The starting design is a 74-residue minibinder of four helices, with a run of aspartates ahead of a third helix rich in phenylalanine. It has no well-defined placement on its target, a DUF6879 domain-containing protein from Actinomycetes. All structures and binding outcomes here are computed predictions, not measurements.

Target: MSEILPVFPGHRLGLDDYIADYYHYFWQTDSTGCWKLERRQTFRELNNPSWEASSQGDWPCALKLLEEGRAQVKDYQRRVLEHGFEFRRVRIVEVPFSAYLIWELNSLLIRHEYGERIRVVTGGAISRFERHAPLPEIVVLGTQVVYQVIYGSSGLAEGAMKSTDPTDIRFWADFIERLYGDGEELDSYFQREVAGLRPVEEE

Starting design: MKKEKIMKKIASLFRKSKDPKELIKAILKILRENDGDDDDDDIEDFFAFLNFFSNFGTSFYYIYEEVKKKLKKK

Folding the sequences together gives this model.
């Protein structure tokens, strides 16, 4: 894999335009499917009762709320299957785990159980790509579009850079696929490294 | 209103609202005002997407179920 990542020269979308644009392409994804590279160790979750419960120290409630959402995850994954594609995610993790990451891995495990293809890659495995900056947050939707999602310092999404150039799309799909190939299945990783942990206060 | 415009309005409400009850009410108003010949599957696909559009508010589950319930009544 190249150690020099391309400049992502796409068109900047504000958050509302990004969400609408993503929706436009998502359910039209062909059998090449989707790739997501998730690098950040913390995101800000708005209107998320399970994360709110976790952040207030009520871990049993946080887990209960994730379980209550299970039927919706199953229905979502059934719809993805009916549309004829797969969604694949590389989740880059660092230790010690952030409180957010412990919570998120519990949430992702449910997605993985119902059909999202999720593999874990450690920070050490990607360090050669990060000499000058962290890897970007990337989403590839089939052969149609690639986004670099833009986050503010608070961890809230602010929009995305968009490209429909086949060269950009192929580059990032291949990059994420190679990382995915070296990754560990989420259920295996979770059982070994995450099960039994609970979020601790950030110091 | 085209589906994309409806989608953009609802996404904006999710980003801006901190009160689930007001969010549900606002979404219902938009969907009812734009009631057309939309297929139930299109509505379900839309909410499925919103519910799992991660990193922007992955907890649409409560909102989604309440909106579905209220749409069925009227």
């Amino acid at each position: 894999m190249s150690e020099i990542l391309p400049v992502f020269p796409g068109h900047r979308l504000g958050l509302d335009d990004y969400i609408a644009d993503y929706y436009h392409y998502f359910w039209q994804t062909d059998s090449t499917g989707c790739w997501k590279l998730e690098r950040r160790q913390t995101f800000r979750e708005l209107n998320n009762p399970s994360w709110e419960a976790s952040s207030q120290g009520d871990w049993p409630c946080a887990l209960k709320l994730l379980e209550e959402g299970r039927a919706q995850v199953k229905d979502y994954q059934r719809r993805v299957l009916e549309h004829g594609f797969e969604f694949r995610r590389v989740r880059i993790v660092e230790v010690p785990f952030s409180a957010y990451l412990i919570w998120e891995l519990n949430s992702l495990l449910i997605r993985h159980e119902y059909g999202e293809r999720i593999r874990v890659v450690t920070g050490g495995a990607i360090s050669r790509f990060e000499r000058h900056a962290p890897l970007p947050e990337i989403v590839v939707l089939g052969t149609q579009v690639v986004y670099q999602v833009i986050y503010g310092s608070s961890g809230l999404a602010e929009g995305a850079m968009k490209s429909t150039d086949p060269t950009d799309i192929r580059f990032w799909a291949d990059f994420i696929e190679r990382l995915y190939g070296d990754g560990e299945e989420l259920d295996s990783y979770f059982q070994r490294e995450v099960a039994g942990l609970r979020p601790v206060e950030e110091e | 209103m085209k589906k994309e415009k409806i989608m953009k309005k609802i996404a904006s409400l999710f980003r801006k609202s901190k009160d689930p009850k007001e969010l549900i009410k606002a979404i219902l108003k938009i969907l009812r005002e734009n009631d057309g010949d939309d297929d139930d599957d299109d509505i379900e696909d839309f909410f499925a997407f919103l519910n799992f559009f991660s990193n922007f508010g992955t907890s649409f589950y409560y909102i989604y179920e309440e909106v579905k319930k209220k749409l069925k009544k009227k």

Each round applies one or more swaps to the working design, the best binder so far. Swapped positions always belong to the binder.

Round 1. What happens with F to P at position 49, N to T at position 51 and S to Q at position 59?

Result: The variant scores about level with the start, which remains the working design. Proline usually disrupts a helix, and position 49 lies in the third, but neither version settles on the target, so there are no contacts to compare.

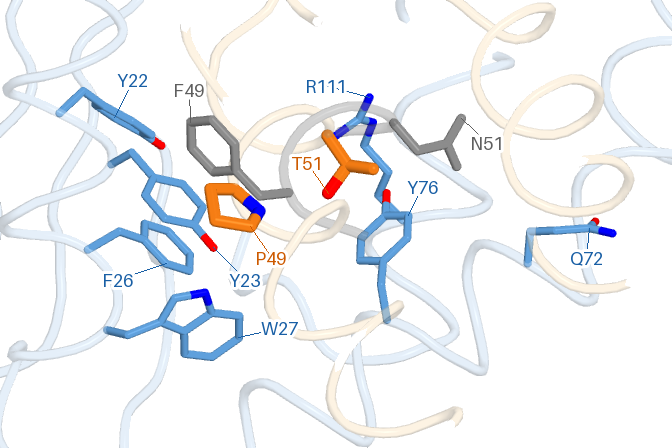
F to P at 49 and N to T at 51 near target Y22, Y23, F26 and Y76, with old side chains gray, new ones orange and target residues blue. Each close-up shows one of several predicted models, with close polar atoms joined by dashes; the description keeps to bonds found in a majority of the models.

Round 2. How does the binder fare with F to R at position 52, F to A at position 53 and S to L at position 59?

Result: It scores below the working design and is dropped. The third helix gives up aromatic surface, but with the placement still uncertain, no contact explains the result.

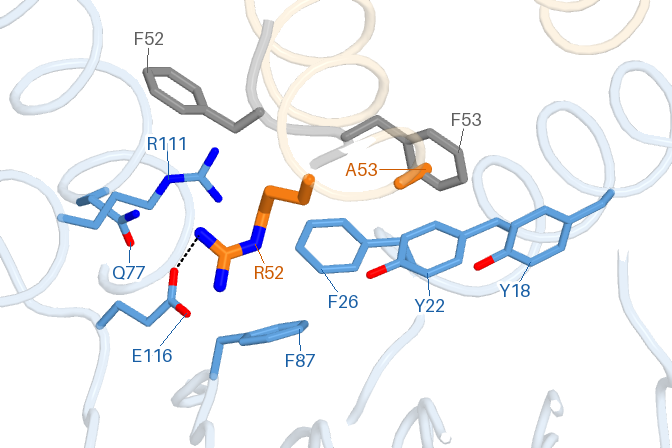
F to R at 52 and F to A at 53, with target Y18, Y22, F26 and E116.

Round 3. What does K to Q at position 3 do?

Result: The swap is predicted to impair binding and is not kept. It removes a positive charge from the first helix, though there is no reliable interface to interpret.

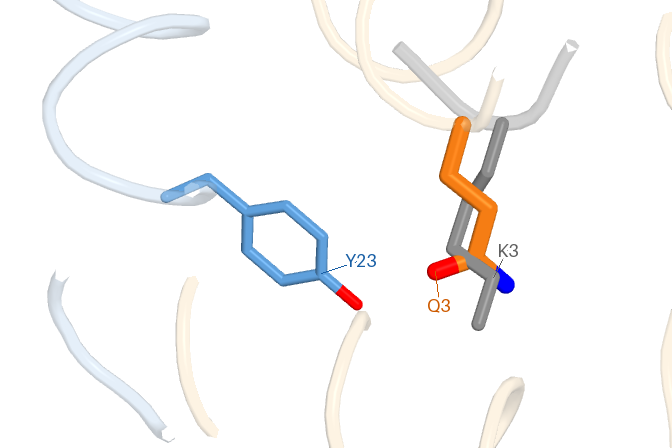
K to Q at 3, beside target Y23.

Round 4. What about R to K at position 15 with S to V at position 54?

Result: The pair scores below the working design and is set aside. The first helix keeps its charge and a loop becomes more hydrophobic. The binder still lacks a clear position, leaving the cause unknown.

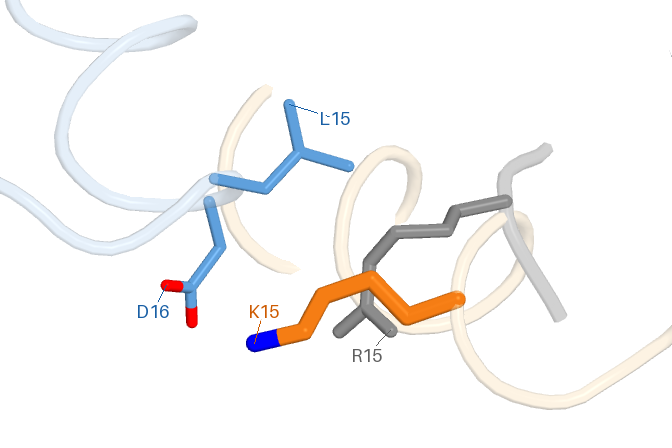
R to K at 15, beside target L15 and D16.

Round 5. What follows from M to A at position 7?

Result: This swap is predicted to improve binding and enters the working design. The binder now takes a defined position, with A7 in its first helix resting against target Y23. Alanine favors helices, and its small methyl group may let this one approach the tyrosine more closely than methionine allows.

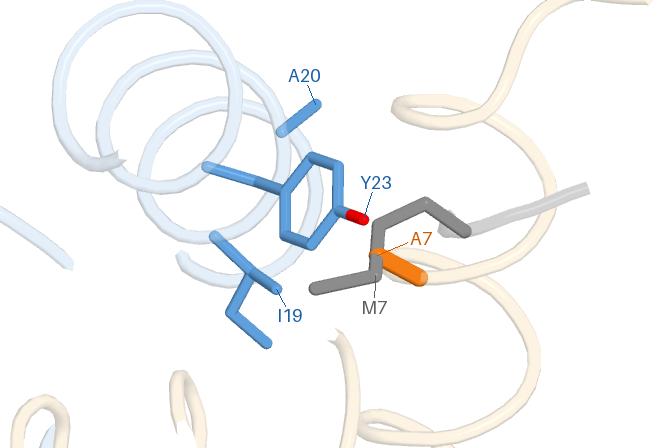
M to A at 7, with target I19, A20 and Y23.

Round 6. Does T to S at position 58 change anything?

Result: The score is essentially unchanged, and threonine stays. Either residue in this loop only grazes the target around L66, V73 and S107, so the extra methyl group seems to matter little.

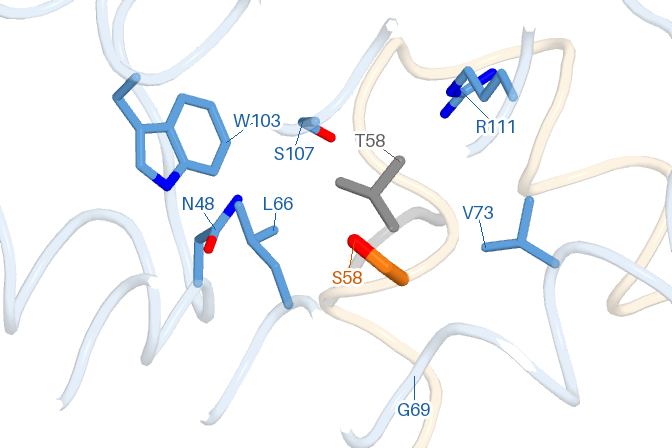
T to S at 58, with target N48, L66, V73 and S107.

Round 7. What comes of D to S at position 19, F to Y at position 60 and Y to P at position 61?

Result: These loop swaps score above the working design and are all carried forward. Positions 19 and 60 lose faint contacts with target N47 and Y76, respectively. P61 retains the tyrosine's packing on target G69 and Q72, but not E68.

Elsewhere, binder R15, A48 and Y64 gain packing on target L46, R79 and Y76, in that order. Binder E44 moves away from the like charge of target D75, while binder K8 loses a salt bridge to target D17. Proline may stiffen the loop and help the binder reseat, but no swap is tested alone.

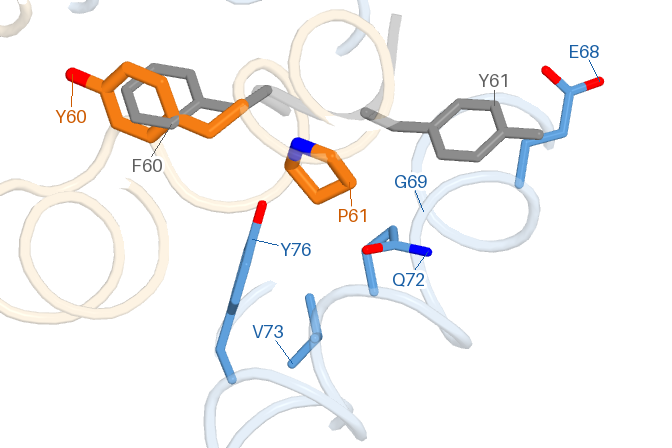
Y to P at 61 and F to Y at 60, with target E68, G69, Q72 and Y76.

Round 8. How do D to V at position 45 and N to Y at position 51 play out?

Result: The variant scores far below the working design and is discarded. Both sites are in the third helix. D45 forms a salt bridge with target R79, plus packing and a backbone hydrogen bond with target W27. Valine loses these and merely brushes target Y23. Y51 still lies against target Y76, but replaces asparagine's hydrogen bonds to target R111 with packing. Losing these polar anchors probably contributes, and binder F46 and A48 also lose contacts.

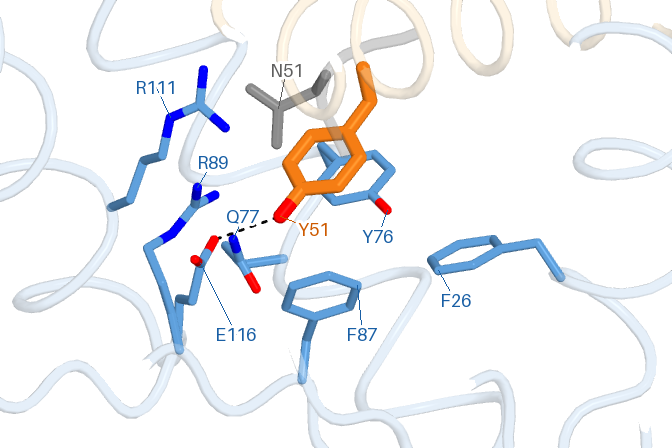
N to Y at 51, with target Y76, Q77 and R111.

Round 9. What is the effect of K to A at position 8 and A to T at position 48?

Result: Binding is predicted to improve, and both swaps join the working design. In the first helix, A8 keeps lysine's contacts with target D16 and A20 and adds I19. As at position 7, a small side chain may suit this close approach. In the third helix, T48 meets the same target W27, Y76 and R79 as alanine, perhaps filling the space better. The two share the credit.

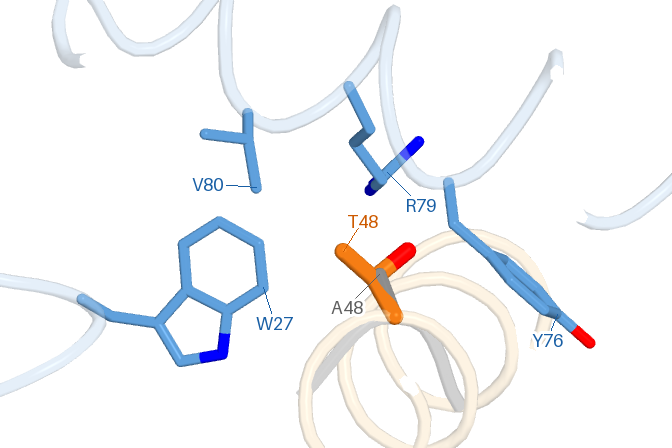
A to T at 48, among target W27, Y76, R79 and V80.

Round 10. Where do S to A at position 17, F to R at position 52 and G to D at position 57 lead?

Result: They score below the working design and are not adopted. Loop residue 17 keeps its backbone hydrogen bond to target N47, and loop residue 57 has only glancing contacts either way. F52 sits among target F26, Y76, Q77, V80 and F87. Arginine there gains a salt bridge to target E116 and a hydrogen bond to Q77, but loses Y76 and approaches the positive R111. This largely hydrophobic pocket probably prefers an uncharged ring, which also fits round 2.

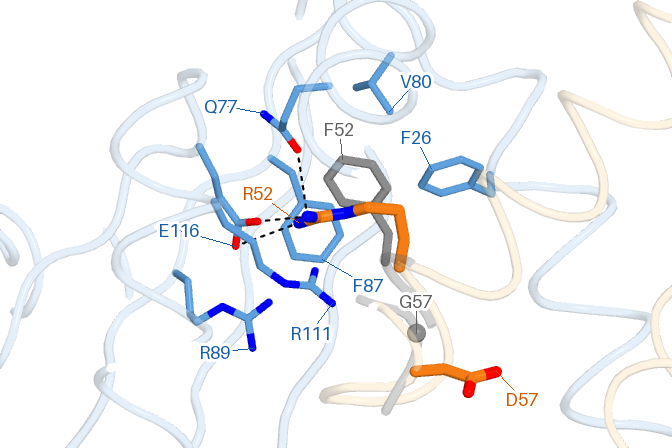
F to R at 52 and G to D at 57, with target F26, F87, R111 and E116.

Round 11. What about A to E at position 11, F to D at position 47 and S to N at position 59?

Result: The set is predicted to impair binding severely and is dropped. In the first helix, E11 keeps contact with target I19 and adds a hydrogen bond to target Y23. But D47 loses phenylalanine's packing on target Y76, and N59 loses serine's hydrogen bond to target N48. The whole binder shifts, pulling its E4 off target A20 and H24. Placing charges at two hydrophobic contacts may be responsible.

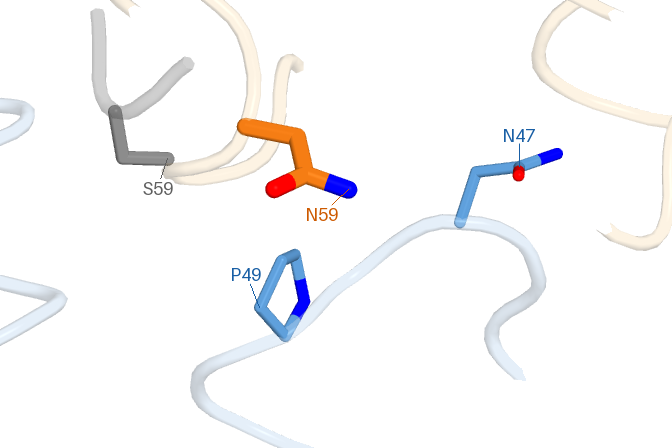
S to N at 59 near target N47 and P49, with the old binder laid onto the new pose.

Round 12. What happens with E to P at position 44, N to Y at position 51 and Y to K at position 60?

Result: This combination scores below the working design, which stands. P44 still touches target R79, but binder D41 loses its salt bridge and backbone hydrogen bond to that arginine. K60 moves from target P49 to N47. Y51 keeps the backbone hydrogen bond to target R111 and adds contacts with V73 and Q77. More contacts need not mean a better design: with round 8, this suggests that tyrosine is too bulky here, though it is never tested alone.

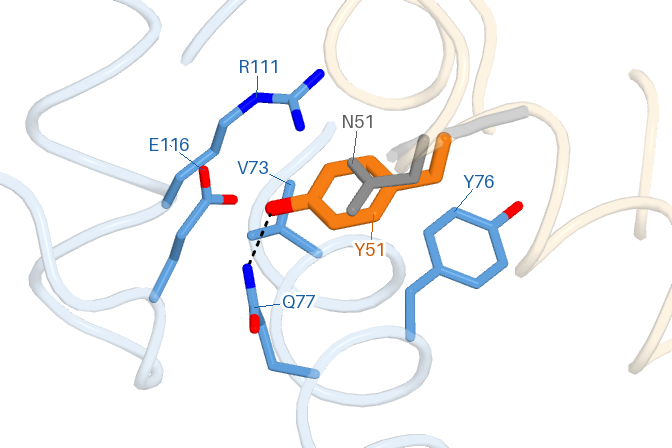
N to Y at 51, with target V73, Y76, Q77 and R111.

Round 13. How does the design respond to S to E at position 12, L to E at position 23 and E to Q at position 44?

Result: Predicted binding is impaired, and nothing is kept. S12 in the first helix hydrogen bonds to target D16, whereas glutamate puts a negative charge beside that acid and probably repels it. In the second helix, E23 trades leucine's packing on target N47 for a hydrogen bond. Q44 still rests on target R79, but without a complementary charge.

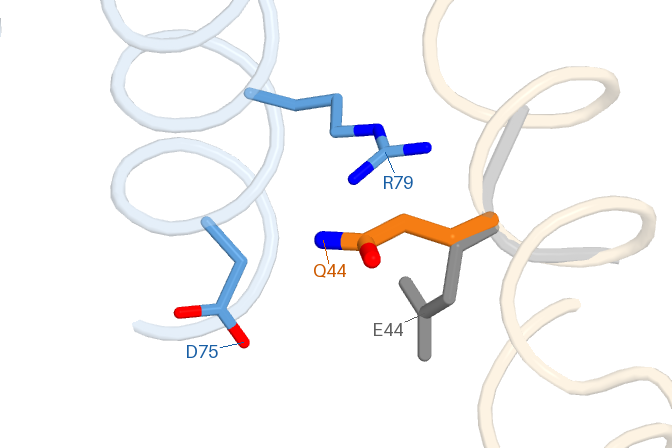
E to Q at 44, beside target D75 and R79.

Round 14. What do P to L at position 20, G to P at position 57 and E to I at position 65 bring?

Result: The trio scores below the working design and is left behind. L20 in the second helix gains packing on target P49, but I65 in the fourth loses glutamate's hydrogen bond to target Q72. Binder D41 again loses its bonds to target R79. P57 only skims target E45. Since aspartate at 57 also appears in a lower-scoring variant, this loop may need glycine's flexibility.

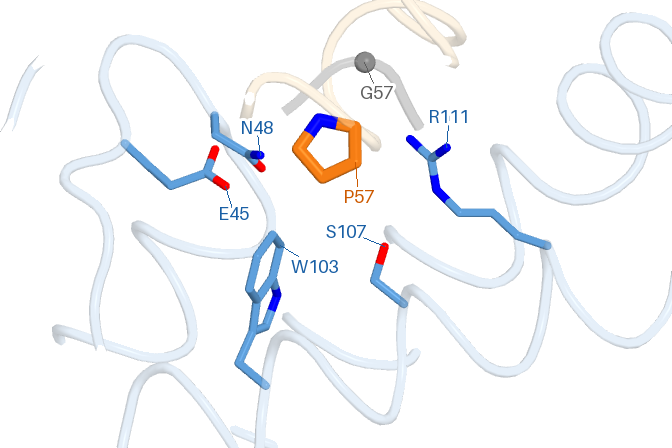
G to P at 57, with target E45, N48 and R111.

Round 15. What follows from F to H at position 14, F to M at position 49 and P to R at position 61?

Result: The score falls far below that of the working design, which is retained. H14 keeps the backbone hydrogen bond to target N47 and adds one to the backbone of target L46. R61 stays on target E68 and exchanges G69 for Q72. F49 lies against target I19, Y22, Y23 and F26, while methionine loses I19 and reaches W27. Its neighbors also come loose, binder F47 from target Y76 and binder T48 from target W27 and R79. A rigid ring at 49 may hold the third helix in place, though the other swaps could contribute.

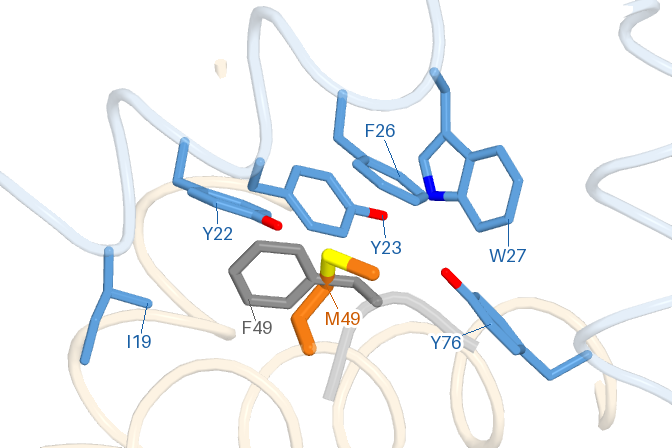
F to M at 49, among target I19, Y22, Y23, F26 and W27.

Round 16. What is the effect of G to F at position 36, N to S at position 51 and F to Y at position 53?

Result: The variant scores above the working design and replaces it. Loop position 36 makes no lasting target contact with either residue. S51 preserves the packing on target Y76 and the backbone hydrogen bond to target R111, while Y53 preserves the packing on target Y18, I19 and Y22. Binder D41 loses its backbone hydrogen bond to target R79. These contacts do not explain the gain.

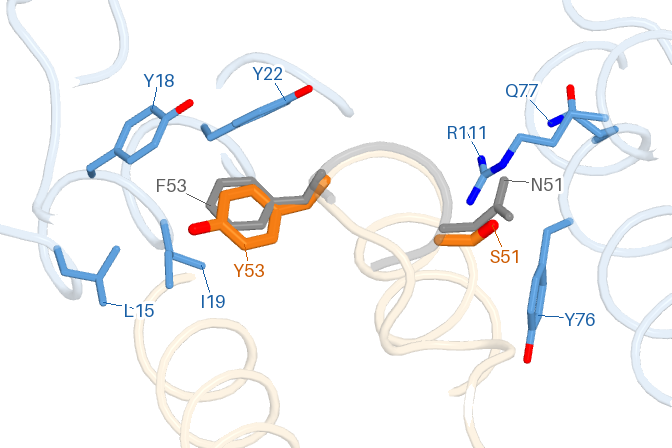
F to Y at 53 and N to S at 51, with target Y18, Y22, Y76 and R111.

Round 17. What comes of K to F at position 3, K to Q at position 16 and F to W at position 47?

Result: These swaps are predicted to impair binding and are not kept. F3 makes only slight contact with target Y23, where lysine packs against it. Q16 adds a backbone hydrogen bond to target N47, and W47 stays on target Y76. However, binder R15 leaves target L46 and binder P61 leaves target E68. Together with round 3, this suggests that lysine suits position 3.

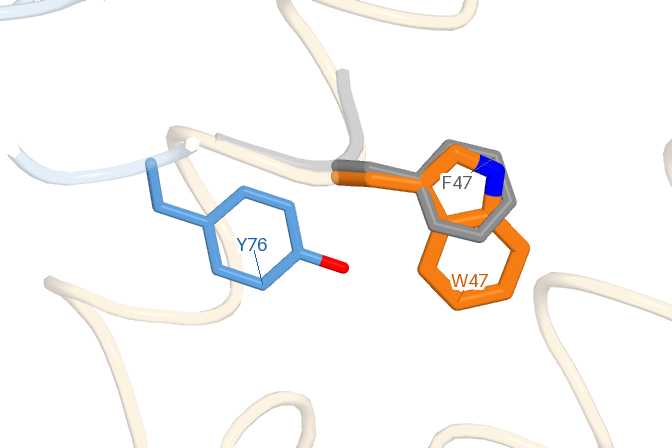
F to W at 47, beside target Y76.

The best design is the one from round 16, combining the swaps of rounds 5, 7, 9 and 16. It scores far above the start and has a confidently predicted interface.

Final design: MKKEKIAAKIASLFRKSKSPKELIKAILKILRENDFDDDDDDIEDFFTFLSFYSNFGTSYPYIYEEVKKKLKKK

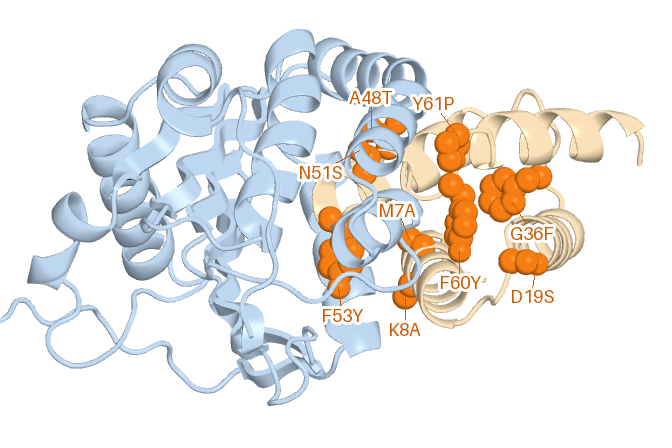
The whole final complex, with the target pale blue, the binder pale orange and side chains that differ from the start as orange spheres.

The predictions favor a binder whose first and third helices cover the target's aromatic surface. The first helix does best with small side chains at 7, 8 and 11, facing target I19 and Y23, with lysine at 3 and serine at 12. Only alanine at 7 is shown to help on its own. The third helix favors aromatic rings: F47 on target Y76, F49 and Y53 around target I19 and Y22, and F52 among target F26, V80 and F87.

Around this core, the predictions favor an acid at 45 for target R79, threonine at 48 beside target W27, and a small polar residue at 51 near target R111. Backbone hydrogen bonds from binder positions 14 and 17 hold target N47, and the best design has glycine at 57 and proline at 61 in its last loop. Judging from combined swaps, the changes to avoid are charges at 11, 47 or 52, an acid facing target D16, a bulky ring at 51, and loss of the acid at 45 or the ring at 49.